The target is FK506-binding protein from Neisseria meningitidis serogroup C.

Target sequence: MGSLIIEDLQESFGKEAVKGKEITVHYTGWLEDGTKFDSSLDRRQPLTITLGVGQVIKGWDEGFGGMKEGGKRKLTIPSEMGYGAHGAGGVIPPHATLIFEVELLKVYE

Starting minibinder sequence: SENEKAFFKLMDEYAAELEKSGLSKKDRKELVGMFGTLSPDMSPEKLEKMRKDMRAALEEALKRAQ

Predicted complex (target, then binder):
């Protein structure tokens, strides 16, 4: 049983990510053992989502709150806020804690 | 929930299809992992969009592997 841990890695000023707004981010995700399971940087394609509406895992919906354009965060997401006991596709194991480094590139109106 | 069951079924089917694809283990893991930010409780409408995106990603990867 863990809680969401949010660590600001870089302070920034700019538009704030709030529920209901679209945001564009870069991210890298790892398992606790250091295995990288995905990175938008490796694909050179950032991800655009609507925050706080259940489009993404709960750890993201809660983890980006209050973040500002240009900011960077490390999110440590307990499995209950990710994929729980099921895991995902053989890549994310059951009960996995997920570690993301995220960069907020753009907040849309 | 029914949404979660459908999500995990889709992920399992995708992983199984990737195993038959001839793609490398590294490529198969990347193709699964890129959907590792999406809510497992997404609506059926959003799940159908995910299915389409998975198909497109697999097709692109197969073209690049030839």
């Amino acid at each position: 049983m863990g809680s969401l841990i949010i660590e600001d890695l870089q302070e920034s000023f700019g538009k704030e990510a709030v529920k209901g707004k679209e945001i564009t981010v870069h991210y890298t995700g790892w398992l606790e053992d250091g295995t990288k399971f995905d990175s938008s940087l490796d694909r050179r394609q950032p991800l655009t989502i609507t925050l706080g509406v259940g489009q993404v895992i709960k750890g993201w919906d809660e983890g980006f709150g209050g973040m500002k354009e240009g900011g960077k965060r490390k999110l440590t997401i307990p499995s209950e806020m990710g994929y729980g006991a099921h895991g995902a596709g053989g890549v994310i194991p059951p009960h996995a804690t997920l570690i993301f480094e995220v960069e907020l590139l753009k907040v849309y109106e | 929930s029914e949404n979660e069951k459908a999500f995990f079924k889709l992920m399992d089917e995708y992983a199984a299809e990737l195993e038959k694809s001839g793609l490398s283990k590294k490529d198969r893991k990347e193709l699964v992992g890129m959907f590792g930010t999406l809510s497992p409780d997404m609506s059926p409408e959003k799940l159908e969009k995910m299915r389409k995106d998975m198909r497109a990603a697999l097709e692109e990867a197969l073209k690049r592997a030839q």

All structures and effects on binding described here are computational predictions, not measurements.

The first variant carries Lys46Thr in the binder's third helix, where the lysine only grazes target Gln55. Following this mutation, the binder is predicted to bind about as strongly as before. Thr46 makes no lasting contact, which suggests the lysine contributes little. The starting sequence remains the working design.

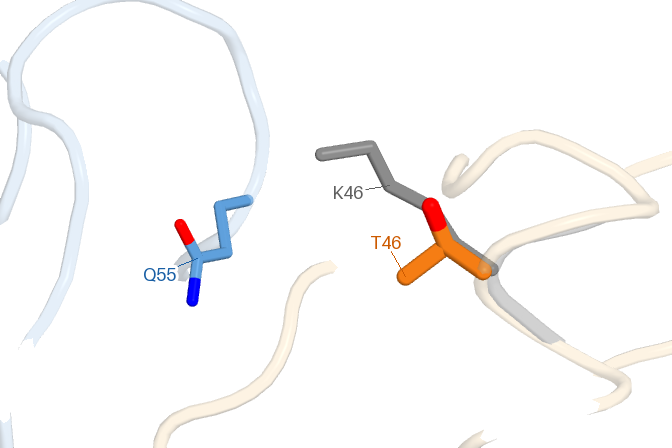
Lys46Thr beside target Gln55, with the old side chain in gray, the new one in orange and the target in blue. Throughout, dashed lines are the polar contacts of just the one model drawn; only those that persist from model to model count as bonds in the text.

Lys29Leu and Met34Val change two second-helix residues that rest on target Val91 and Arg43, respectively. This variant's predicted binding is weaker than the working design's, and it is dropped. Both new side chains keep the same partners, and the first helix even gains contacts with target Tyr83 and His86, so the contacts do not explain the loss.

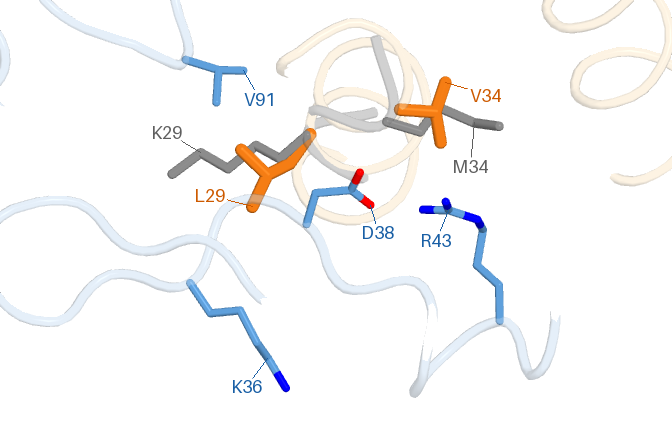
Lys29Leu and Met34Val with target Lys36, Asp38, Arg43 and Val91.

Gly33Ser comes paired with Thr37Pro. Binder Gly33 skims target Phe37, Asp38 and Val91, while Thr37, in the binder's loop, sits against target Tyr27, Trp60 and Phe100 and hydrogen-bonds through its backbone to Ile57 and Tyr83. Relative to the working design, the pair leaves the modelled interaction about the same, and it is not kept. Ser33 bonds to target Tyr27 and Arg43, but Pro37 loses target Tyr27 and Tyr83, and the binder shifts position. Gains and losses may cancel.

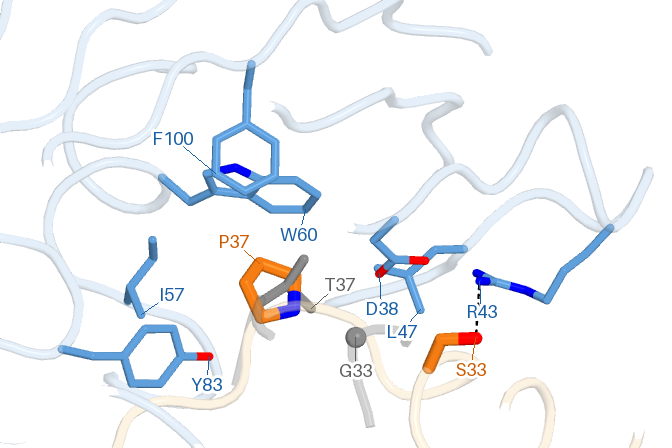
Gly33Ser and Thr37Pro with target Asp38, Arg43, Ile57, Trp60, Tyr83 and Phe100.

Leu38Met and Ser39Asn alter the same loop. The Leu38 backbone hydrogen-bonds to target Tyr83, and Ser39 makes a backbone bond with target Gln55 while leaning on Val56. With these mutations, the binder is expected to bind far more weakly, and both are discarded. It cannot be placed reliably on the target, so there are no new contacts to interpret.

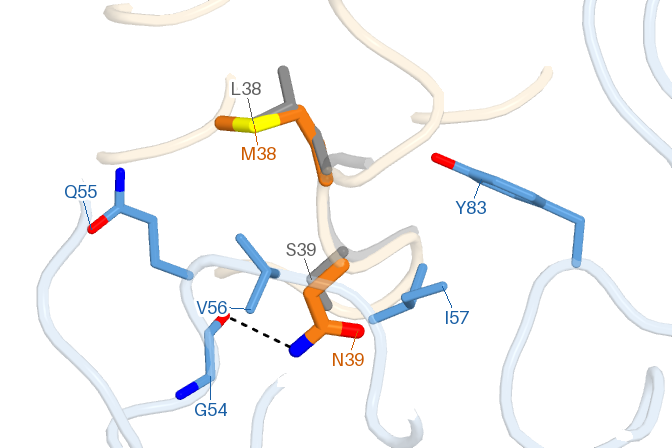
Leu38Met and Ser39Asn with target Gly54, Gln55, Val56, Ile57 and Tyr83.

Gly36Ala adds a methyl group to a loop residue whose backbone hydrogen-bonds to target Tyr83. Computed binding for this variant is stronger than for the working design. In place of that bond, Ala36 nestles against target Phe37 and Ile92, probably filling a small hydrophobic space that glycine leaves empty. Gly36Ala joins the working design.

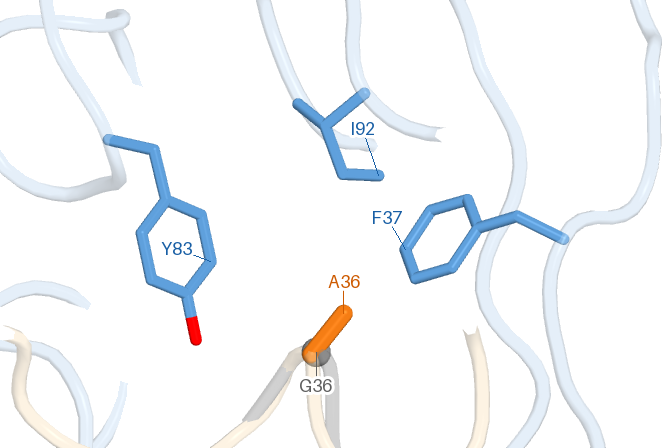
Gly36Ala with target Phe37, Tyr83 and Ile92.

Leu38Phe puts an aromatic ring on a residue that engages target Tyr83 through its backbone. Relative to the working design, it makes the predicted interaction weaker, so leucine stays. Phe38 keeps the bond and reaches target Gln55, but binder Ala15 and Lys29 come away from target Gly89 and Val91. The ring may change how the helices sit.

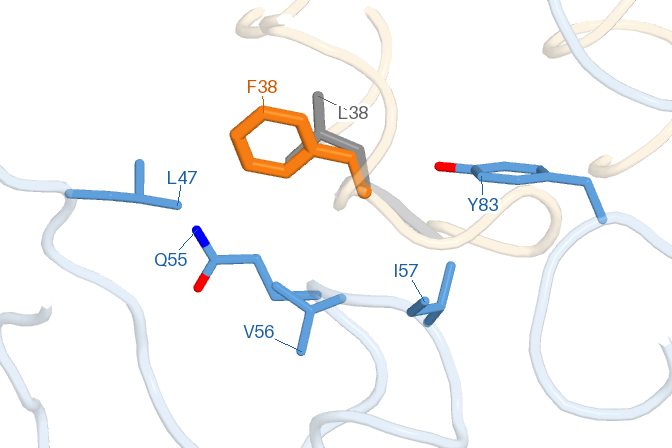
Leu38Phe with target Leu47, Gln55, Val56, Ile57 and Tyr83.

Met11Phe and Asp12Thr lie in the first helix, where Met11 rests on target Ala88 and Asp12 brushes target Gly89. Following the two mutations, the binder is predicted to bind much more weakly, and neither is kept. Phe11 only skims target Ala88 and Gly89, Thr12 has no stable partner, and binder Ala15 loses its contact. A rigid ring may fit this target loop less well than flexible methionine, though losing the aspartate could also matter.

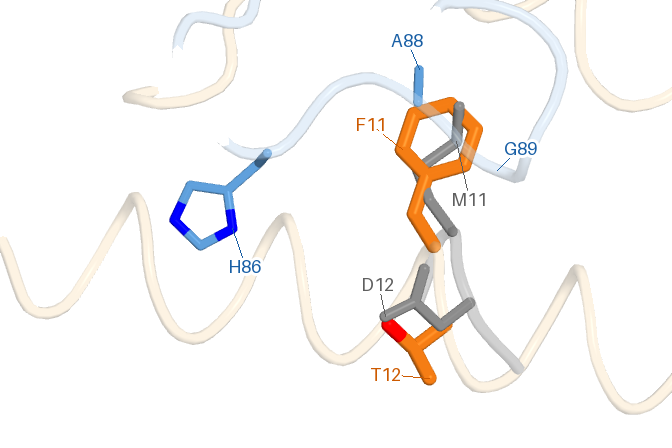
Met11Phe and Asp12Thr with target His86, Ala88 and Gly89.

Gly33Ser returns, now with Ala36Ile. Gly33 lies lightly against target Phe37, Asp38 and Val91, and Ala36 against target Phe37 and Ile92. The variant's modelled binding is weaker than that of the working design, which stands. Ser33 bonds to the backbone of target Phe37 and Ile36 adds contact with target Tyr83, but binder Thr37 loses target Tyr83 and Phe100. The bulkier isoleucine may unseat its neighbor, although its effect is not separated from the serine's.

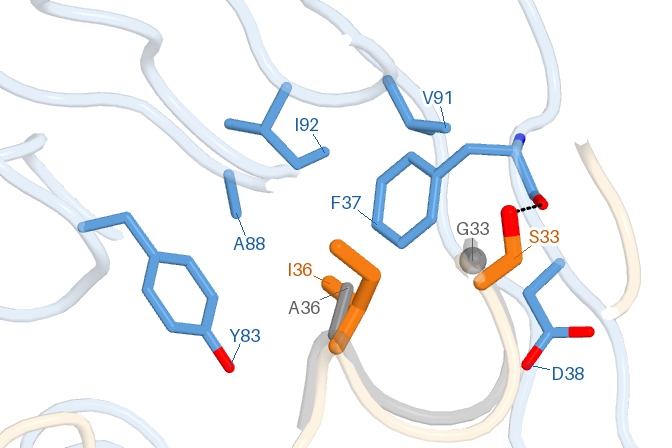
Gly33Ser and Ala36Ile with target Phe37, Asp38, Tyr83, Ala88, Val91 and Ile92.

Phe7Trp enlarges a first-helix ring that lies against target Tyr83. Compared with the working design, it weakens the computed interaction and is set aside. Trp7 touches both Tyr83 and Ala88 of the target, and other contacts appear, while binder Ser39 loses a hydrogen bond to the backbone of target Gly54. That loss may contribute, but the contacts give no clear explanation.

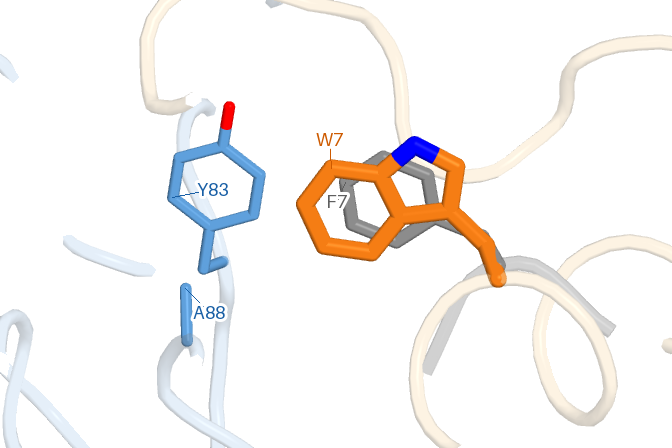
Phe7Trp with target Tyr83 and Ala88.

Phe8Leu is combined with Leu38Met. In the working design, Phe8 contacts target Tyr83 and His86, and the Leu38 backbone bonds to that same tyrosine. After these mutations, the binder is expected to bind far more weakly, and the pair is dropped. Met38 retains the bond, but Leu8 reaches only target His86, and binder Ala15 and Lys29 lose their hold on target Gly89 and Val91. Looser packing along this target loop is a plausible cause.

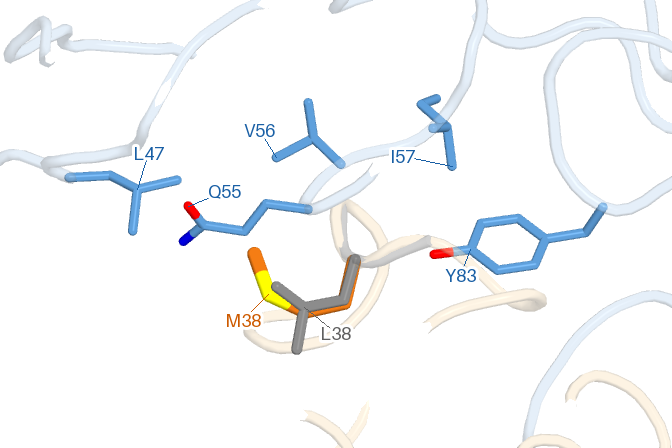
Leu38Met with target Leu47, Gln55, Val56, Ile57 and Tyr83.

Phe8His and Ser39Arg replace the ring on target Tyr83 and His86 and the serine that bonds to target Gly54 and Gln55 and touches Val56. Predicted binding for this variant is weaker than for the working design, so neither is carried forward. Arg39 makes new contacts, including a salt bridge with target Asp61, but His8 misses target Tyr83 and binder Lys29 leaves target Val91. The lost packing may outweigh the polar gains, though either mutation could be responsible.

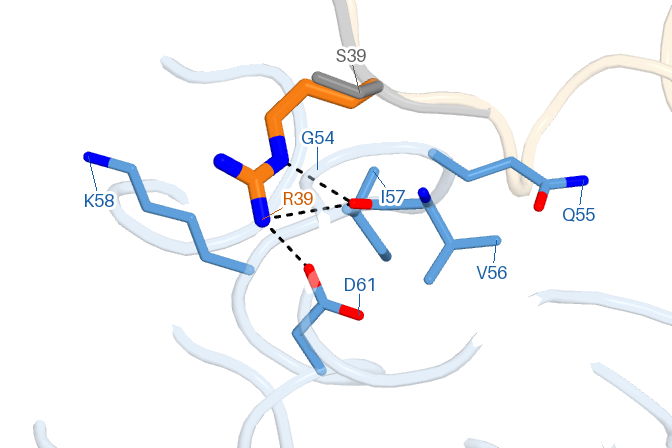
Ser39Arg with target Gly54, Gln55, Val56, Ile57, Lys58 and Asp61.

Phe8Leu on its own removes the ring that meets target Tyr83 and His86. Relative to the working design, it makes the modelled interaction weaker, and Phe8 stays. Leucine again holds only His86, and binder Ala15 and Lys29 again lose their contacts. Since histidine also misses Tyr83, phenylalanine seems best suited to span both target residues. The drop is smaller than with Leu38Met included, implying that Met38 adds a cost in that pairing.

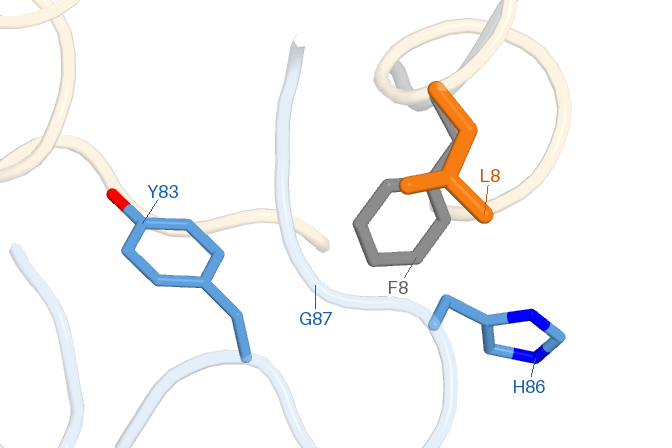
Phe8Leu with target Tyr83, His86 and Gly87.

Lys25Glu, in the second helix, and Met42Leu, in the loop, change residues with no persistent target contact. Following these mutations, the binder is predicted to bind more strongly. Leu42 now settles against target Gln55, while Glu25 remains out of contact. The added packing is a likely contributor, but an effect of the charge reversal cannot be excluded. Both enter the working design.

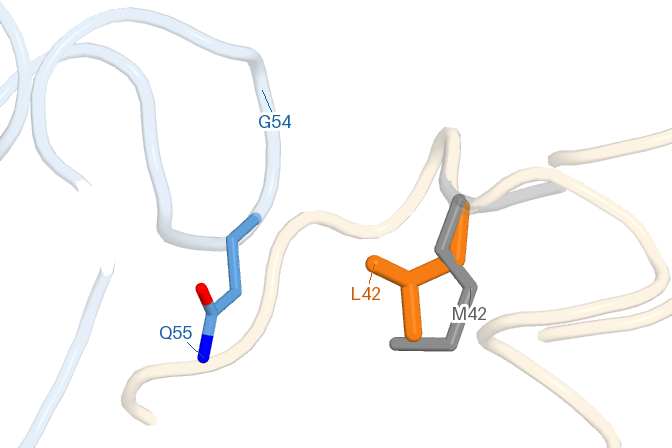
Met42Leu with target Gly54 and Gln55.

Lys5Glu and Ala15Val sit in the first helix, where Lys5 has no regular partner and Ala15 rests on target Gly89. This variant's computed binding is slightly stronger than the working design's. Val15 stays on Gly89, binder Met11 moves there from target Ala88, and Glu5 finds no partner either. Valine may cover the glycine a little better, but the small gain belongs to the pair. Both are kept.

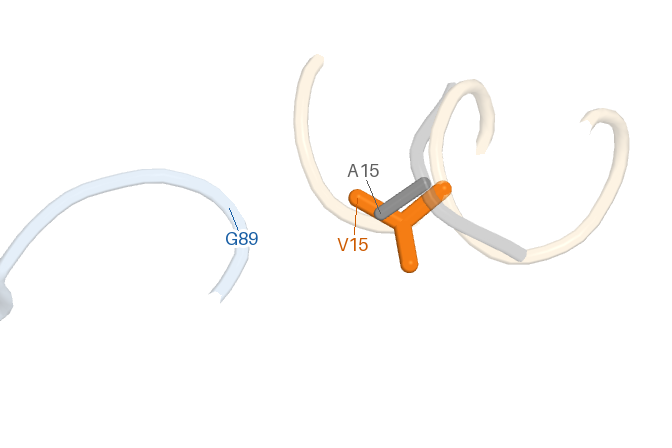
Ala15Val with target Gly89.

Phe35Met and Ala36Met replace a residue that just reaches target Tyr83 and the alanine against target Phe37 and Ile92. Relative to the working design, they make the predicted interaction weaker and are not adopted. Met35 remains marginal, and Met36 spreads onto target Tyr83 and Ala88. Binder Thr37 gains target Leu47 but loses its bond to Tyr83, and binder Met11 and Lys29 lose their packing. As with isoleucine, crowding at position 36 is plausible, though neither larger residue is tested alone.

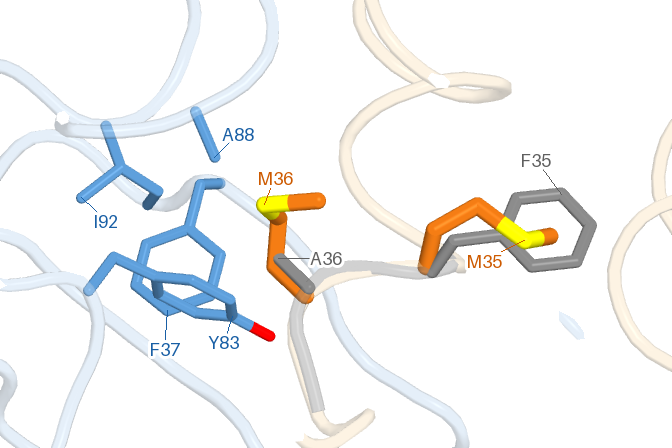
Phe35Met and Ala36Met with target Phe37, Tyr83, Ala88 and Ile92.

The best design overall carries Lys5Glu, Ala15Val, Lys25Glu, Gly36Ala and Met42Leu. It is predicted to bind far more strongly than the starting design, and its interface is modelled with confidence.

Final sequence: SENEEAFFKLMDEYVAELEKSGLSEKDRKELVGMFATLSPDLSPEKLEKMRKDMRAALEEALKRAQ

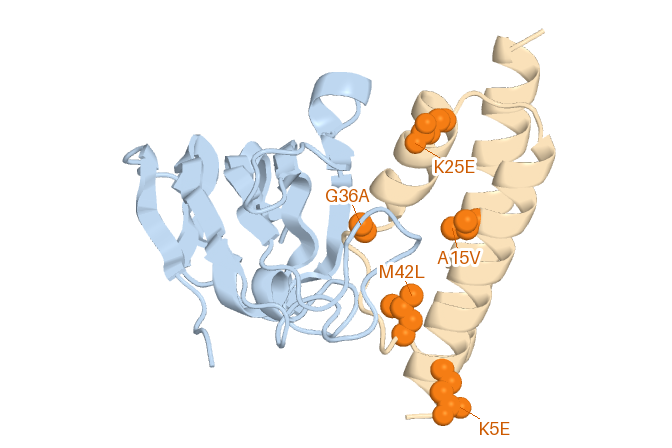
The final complex, with the target in pale blue, the binder in pale orange and the side chains that differ from the start as orange spheres.

Against this target, the predictions favor a binder loop that fits closely into the aromatic pocket. Binder Thr37 sits on target Tyr27, Trp60 and Phe100, and the backbone of binder residues 37 to 39 hydrogen-bonds to target Gln55, Ile57 and Tyr83. Position 36 does best with a small hydrophobic side chain, alanine, against target Phe37 and Ile92. Leucine at 38 and serine at 39 remain preferred, and leucine at 42 adds packing on target Gln55.

On the helices, the predictions favor phenylalanine at binder positions 7 and 8 against target Tyr83 and His86, with methionine at 11 and a compact hydrophobic residue at 15 over target Gly89. Binder Lys29 and Val32 cover target Val91, and binder Met34 lies on target Arg43. The predictions disfavor larger rings at 7 and 38, loss of Phe8 and, on the evidence of paired mutations, bulk at 36, phenylalanine at 11 and methionine at 38. Extra contacts generally bring no predicted gain when they cost the existing packing or the loop's hydrogen bonds.